# Side-chain swaps in a minibinder against a saccharopine dehydrogenase NADP binding domain

The starting design was a 73-residue minibinder whose strands lay across a largely hydrophobic face of its target, a saccharopine dehydrogenase NADP binding domain-containing protein from Bacillales. Every structure and outcome here was computed, and none was measured.

Target sequence: MMKQDIVVVGGYGHVGGQICKMLGDVYPGRVYAAGRRLEQAESFCQTMNGKVKPLQLTADESVDWQWLERTKLVIMCIDQESPAFARKCLMNGTHYMDISAKGSFLSQLEKLNAESCEATGVLSVGLALV

Starting binder: LPLAAAPIQPDEEGEMIFLIFEGGQLVGVAVAQRLSPTELRVDDVKAPPELQERIRRFVRELPKTRAFQERHR

The binder's first strand ran past target Leu73, Met97 and Val122. Its other strands covered the target helix bearing Ile19, Met22, Leu23 and Val26, along with the neighbouring Tyr27, while binder Asp11 and Glu15 formed salt bridges with target Lys72. Each variant was made from, and compared with, the template, meaning the best design so far.

## Phenylalanine 58 to tryptophan

Binder Phe58, in the first helix, rested against target Leu129 and Val130. With tryptophan there, predicted binding was essentially unchanged, and the template stayed. The binder shifted and Trp58 found no lasting partner, suggesting that this contact was dispensable.

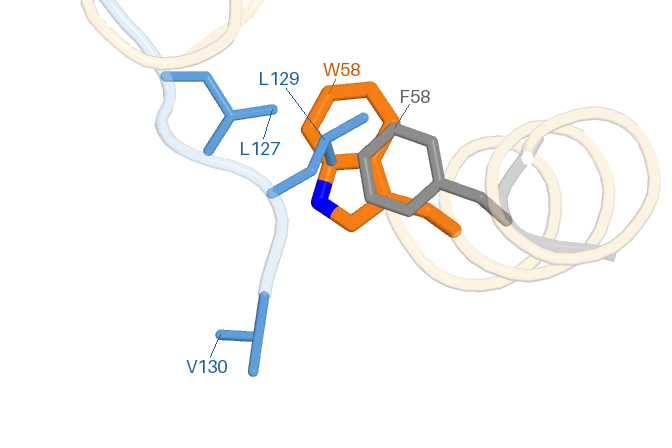
Binder phenylalanine 58 to tryptophan near target Leu129 and Val130, with the old side chain gray, the new one orange and target residues blue. The close-ups each come from a single predicted structure, whose polar contacts are dashed; only those that persist from model to model count as bonds in the text.

## Alanine 4 to proline and leucine 19 to tyrosine

Binder Ala4 grazed target Ala128 and Leu129, while Leu19, in the second strand, met target Ile19 and Met97. The pair was predicted to impair binding severely and was dropped. No reliable placement emerged. Proline could have disturbed the strand, or tyrosine crowded a hydrophobic site.

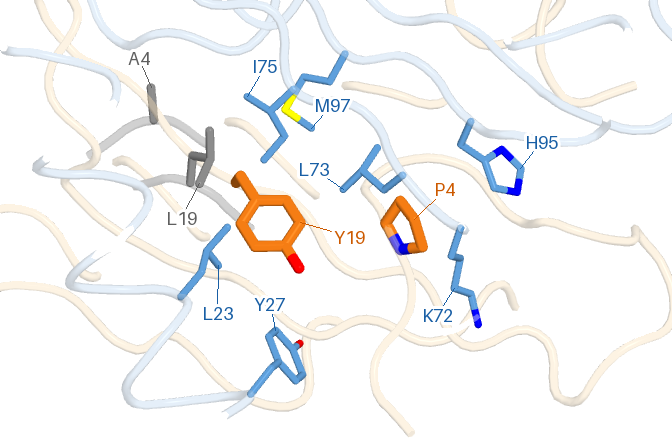
Binder leucine 19 to tyrosine and alanine 4 to proline, with target Leu23, Leu73 and Met97.

## Glutamate 15 to phenylalanine and valine 31 to tryptophan

Binder Glu15 hydrogen-bonded to target Tyr27 and paired with Lys72; Val31, in the third strand, touched target Val26 and Tyr27. The modelled interface deteriorated sharply, and neither swap was kept. The binder's position became uncertain, perhaps through the loss of the carboxylate, the bulk of tryptophan, or both.

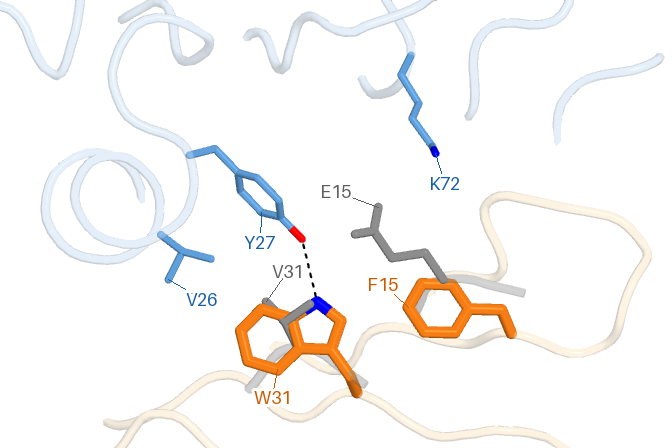
Binder valine 31 to tryptophan and glutamate 15 to phenylalanine, with target Val26, Tyr27 and Lys72.

## Leucine 3 to glutamate and valine 31 to tyrosine

Binder Leu3 brushed target Leu129 and Val130, and Val31 sat against target Val26 and Tyr27. This variant was expected to be a much weaker binder and was set aside. It had no dependable binding arrangement. Another large ring at 31 was a plausible cause, though the added charge could have contributed.

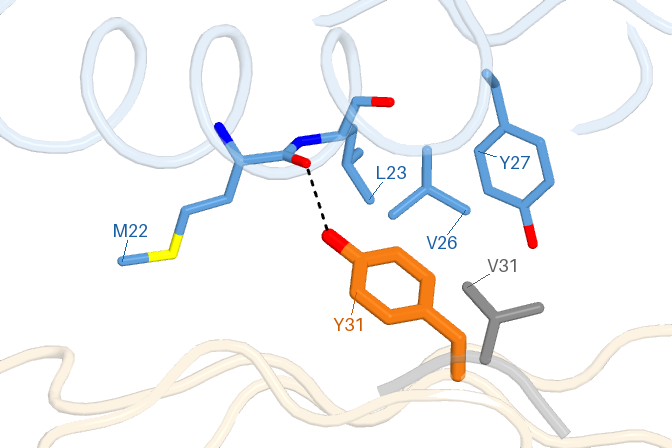
Binder valine 31 to tyrosine, with target Met22, Leu23, Val26 and Tyr27.

## Alanine 4 to serine and alanine 67 to glutamate

Both binder alanines lay at the fringe, Ala4 near target Ala128 and Leu129, and second-helix Ala67 near Leu129. The predicted effect was neutral, leaving the template in place. Ser4 settled against target Ala128 and Glu67 against Leu129, while binder Leu26 lost target Gln18. This edge apparently tolerated polar groups.

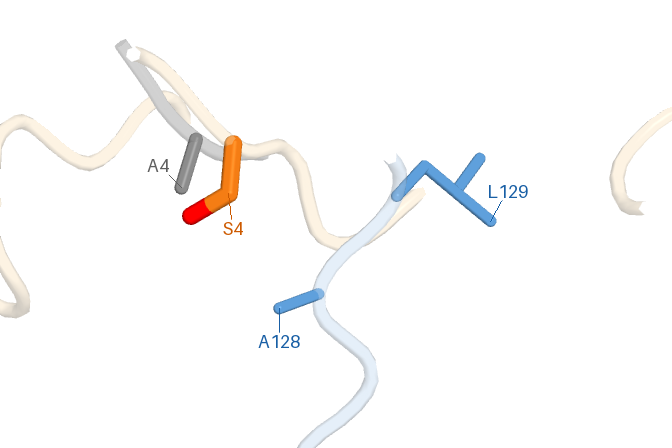
Binder alanine 4 to serine, with target Ala128 and Leu129.

## Valine 31 to lysine

Binder Val31 offered a compact hydrocarbon surface to target Val26 and Tyr27. Lysine was predicted to diminish binding greatly and was rejected. The complex could not be modelled with confidence. This single swap showed that the position mattered, probably because a long, charged chain replaces snug hydrophobic packing poorly.

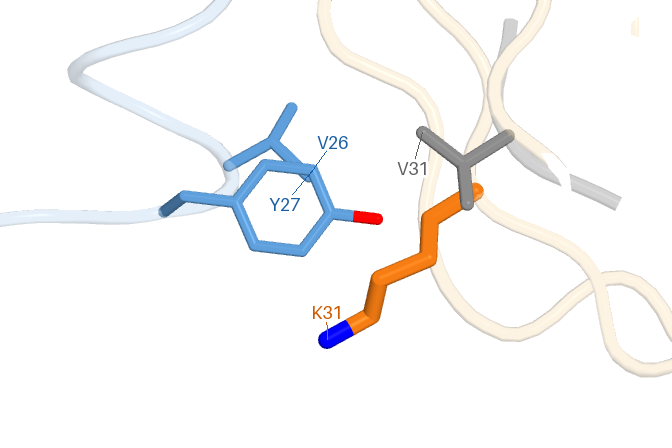
Binder valine 31 to lysine, with target Val26 and Tyr27.

## Valine 29 to glutamine

Binder Val29, also in the third strand, lay against target Met22 and Leu23. The predicted effect was strongly negative, so valine stayed. No convincing complex formed, likely because an amide sheds water at a cost that these nonpolar neighbours cannot repay with hydrogen bonds.

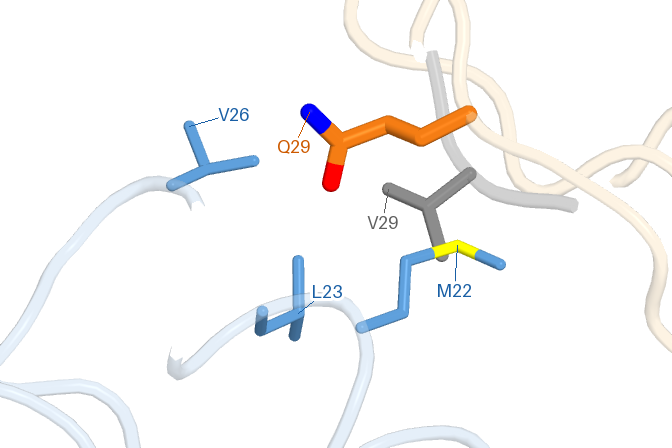
Binder valine 29 to glutamine, with target Met22, Leu23 and Val26.

## Alanine 4 to tyrosine and valine 31 to phenylalanine

Binder Ala4 skimmed target Ala128 and Leu129, while Val31 contacted target Val26 and Tyr27. The modelled interface deteriorated, and the template was retained. Phe31 kept valine's partners, Tyr4 reached target Gly126, Leu127 and Ala128, and binder Ala5 gained a backbone hydrogen bond to Leu127. However, the binder moved, separating its Lys46 from target Asp25 and its Phe58 from Val130. Either ring may have forced a poorer overall fit.

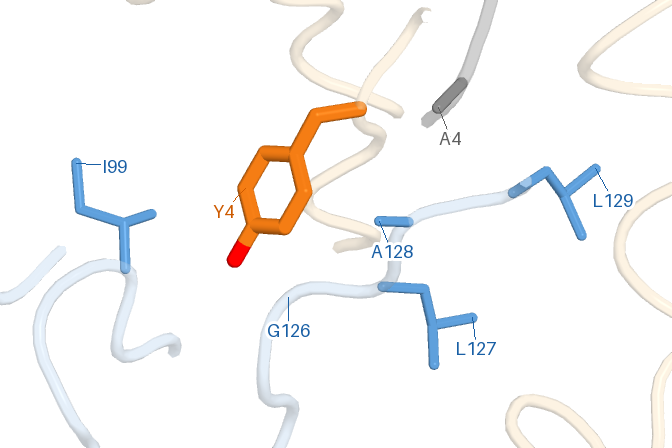
Binder alanine 4 to tyrosine, with target Gly126, Leu127 and Ala128.

## Isoleucine 17 to valine

Binder Ile17, in the second strand, leaned on target Tyr27. Shortening it was predicted to impair binding heavily, and isoleucine was kept. Val17 still touched Tyr27, but binder Val31 no longer did, and binder Phe58 lost target Val130. The missing carbon may have supported the whole cluster around the tyrosine.

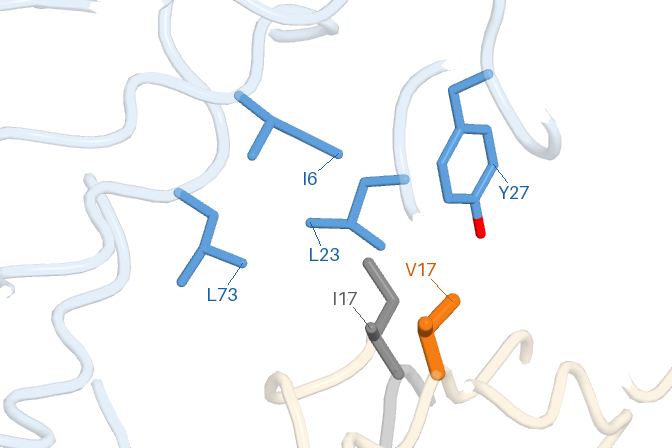
Binder isoleucine 17 to valine, with target Ile6, Leu23, Tyr27 and Leu73.

## Proline 7 to serine and alanine 67 to tryptophan

Binder Pro7 made a backbone hydrogen bond to target Ser124, and Ala67 just reached target Leu129. Together the swaps were predicted to boost binding, and this variant became the template. Ser7 only grazed target Met97 and Leu123, and Trp67 only Leu127 and Ala128, but binder Ile8 gained target His95. Removing proline may have let the strand settle, although neither swap was tested alone.

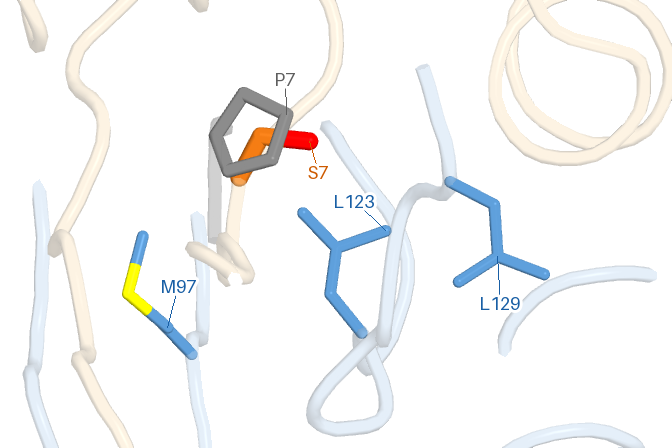
Binder proline 7 to serine, with target Met97, Leu123 and Leu129.

## Arginine 71 to lysine

In the new template, binder Arg71, in the second helix, formed a salt bridge with target Glu110. Predicted binding held level, and the swap was not adopted. Lys71 preserved the bridge, so either positive side chain seemed adequate, though binder Phe58 slipped off target Val130.

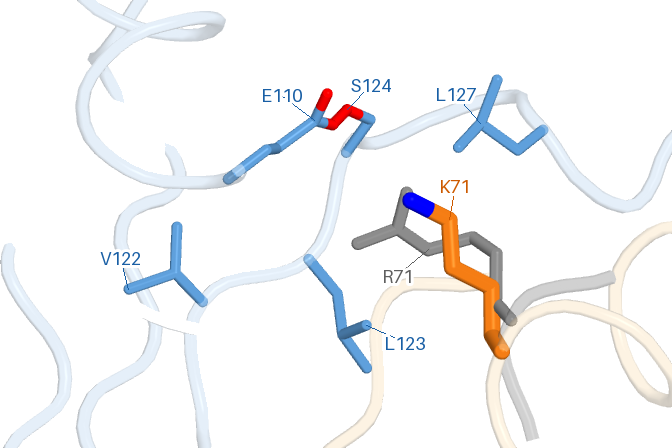
Binder arginine 71 to lysine, with target Glu110, Ser124 and Leu127.

## Glutamine 9 to phenylalanine and leucine 26 to isoleucine

Binder Gln9 lightly touched target His95 and Leu123, while Leu26 covered target Gln18, Ile19 and Met22. The modelled interface was about as good as before, and the template stood. Ile26 kept the same partners, as might be expected of an isomer. Phe9 met target Thr120 and binder Phe21 met target Ile99, without evident net benefit.

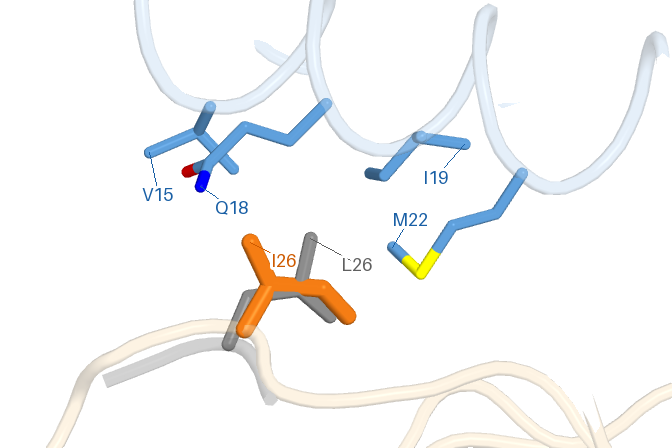
Binder leucine 26 to isoleucine, with target Gln18, Ile19 and Met22.

## Alanine 4 to serine and arginine 60 to lysine

Binder Ala4 now rested on target Leu127, whereas Arg60, in the first helix, had no consistent target partner. The predicted effect was positive, and both swaps entered the template. Ser4 merely brushed target Leu127 and Ala128, and Lys60 stayed clear. The contacts did not explain the gain, and Ser4 had earlier been part of a neutral pair.

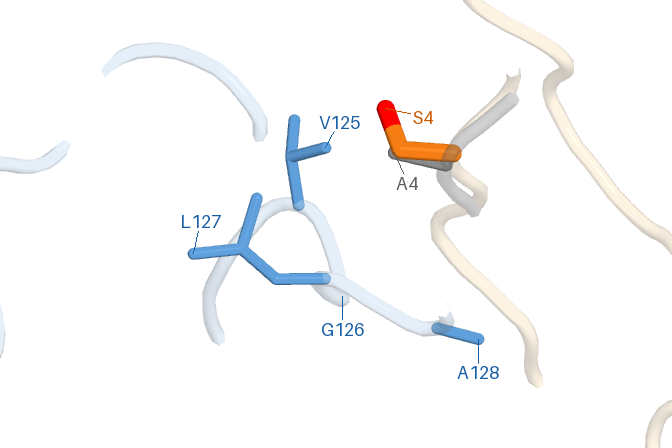
Binder alanine 4 to serine, with target Gly126, Leu127 and Ala128.

## Alanine 5 to aspartate and valine 27 to isoleucine

Binder Ala5 lay loosely beside target Gly126 and Leu127, and Val27 beside target Met22. The result was expected to be a far weaker binder and was discarded. Neither new residue held a contact, and the binder shifted: despite gains elsewhere, its Ile8, Phe58 and Trp67 lost target Met97, Val130 and Ala128, respectively. Charge beside a nonpolar stretch was one possible cause.

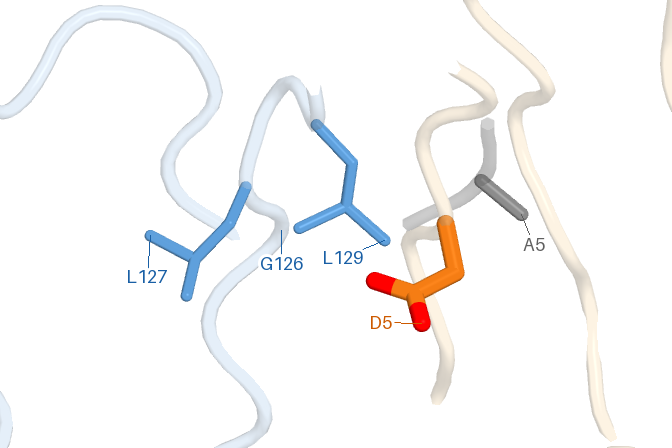
Binder alanine 5 to aspartate, with target Gly126, Leu127 and Leu129.

## Isoleucine 8 to leucine and lysine 46 to phenylalanine

Binder Ile8 nestled among target Leu73, Met97 and Val122; Lys46, in the fourth strand, stretched over target Met22, Asp25 and Val26. The pair was predicted to diminish binding drastically and went no further. No trustworthy docking remained. Leucine's different branching may have fitted badly, or phenylalanine may have suited the acidic Asp25 less than lysine did.

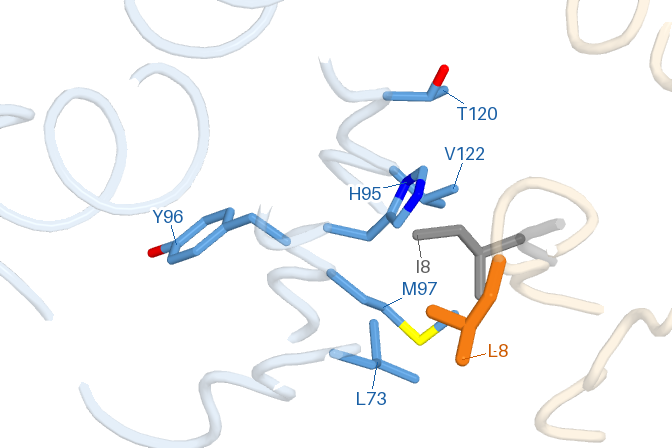
Binder isoleucine 8 to leucine, overlaid on the template's pose, with target Leu73, His95, Met97 and Val122.

## Leucine 62 to valine

Binder Leu62, in the first helix, made only glancing contact with target Ala128. The swap left predicted binding much the same and was not carried forward. Val62 and binder Phe58 met target Leu129, and binder Ala6 met Met97, while Trp67 lost target Ala128. These changes seemed to cancel out.

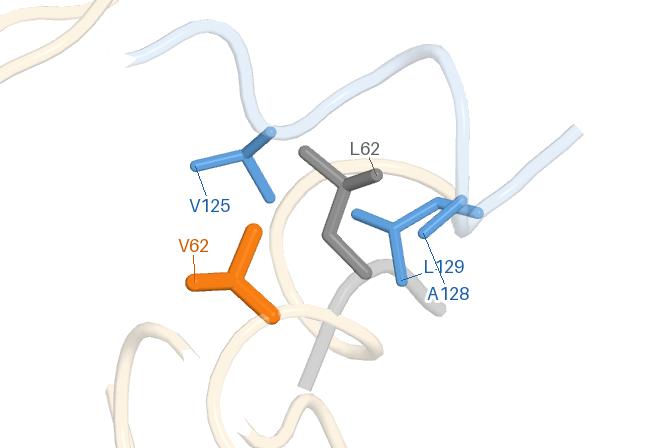
Binder leucine 62 to valine, with target Val125, Ala128 and Leu129.

## Phenylalanine 21 to glutamine

Binder Phe21, in the second strand, had no persistent target contact in this template. Glutamine was predicted to impair binding, so phenylalanine remained. Gln21 did reach target Leu127, but the ring may have been supporting the binder's own hydrophobic packing, which an amide would do less well.

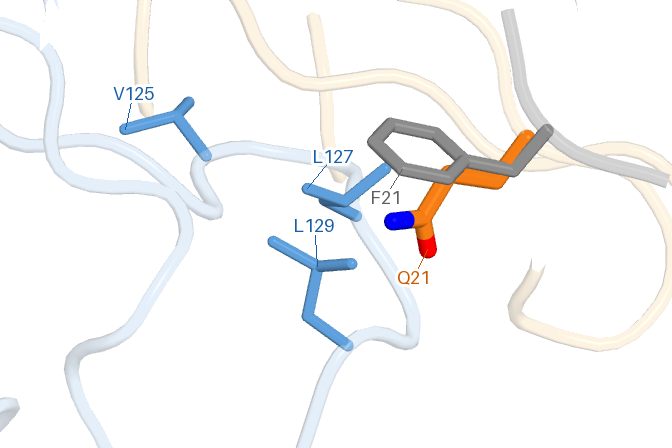
Binder phenylalanine 21 to glutamine, with target Val125, Leu127 and Leu129.

## Proline 10 to valine

Binder Pro10, in a loop, touched target Lys72 and His95, with a backbone hydrogen bond to the latter. The modelled interface improved, and the variant became the template. Val10 lay against target Lys72 and Leu73, and binder Ala6 gained target Met97. Better hydrophobic packing apparently outweighed losing both that hydrogen bond and binder Asp11's salt bridge to Lys72.

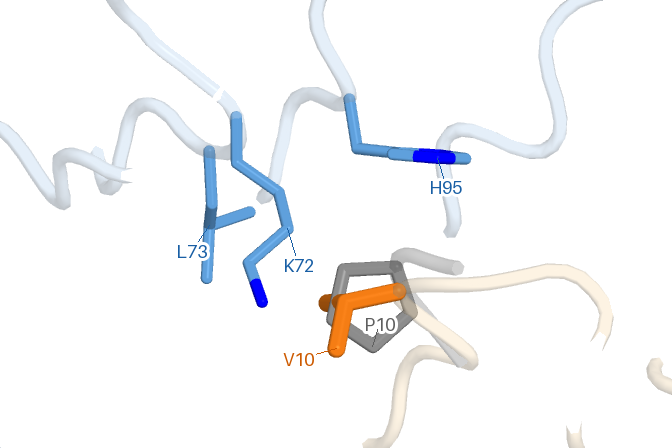
Binder proline 10 to valine, with target Lys72, Leu73 and His95.

## The final design

The best design carried Ser4, Ser7, Val10, Lys60 and Trp67. Its interface was modelled with confidence, and it was expected to be a much stronger binder than the start.

Final binder: LPLSAASIQVDEEGEMIFLIFEGGQLVGVAVAQRLSPTELRVDDVKAPPELQERIRRFVKELPKTRWFQERHR

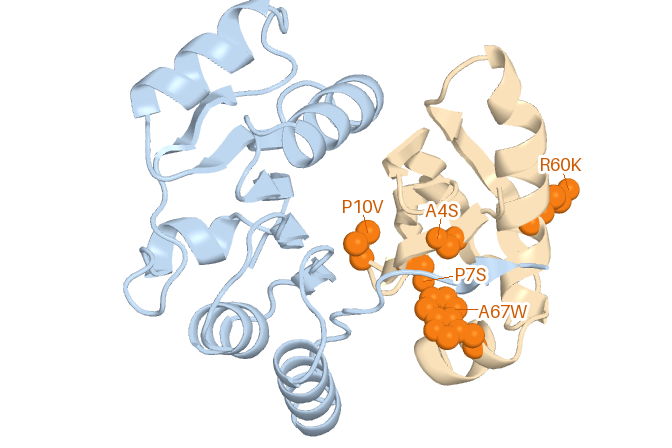
The final complex, with the target pale blue, the binder pale orange and side chains that differ from the start as orange spheres.

## What the target wants

The predictions favored branched hydrophobic side chains over the target's Met22, Leu23, Val26 and Tyr27. Binder Ile17, Val29 and Val31 had the clearest support, with leucine or isoleucine at 26 alongside. Val10 was preferred to proline beside target Lys72 and Leu73, and phenylalanine to glutamine at binder position 21.

Binder Ile8 and Leu19 covered target Met97, Glu15 engaged target Tyr27 and Lys72, and Lys46 lay over target Asp25. All appeared worth keeping, although they were changed only in pairs. Binder positions 58, 62, 67 and 71 were more forgiving.

The predictions argued against polar or charged groups at binder positions 29 and 31, against shortening Ile17 and, less certainly, against aromatic rings at 19 or 31.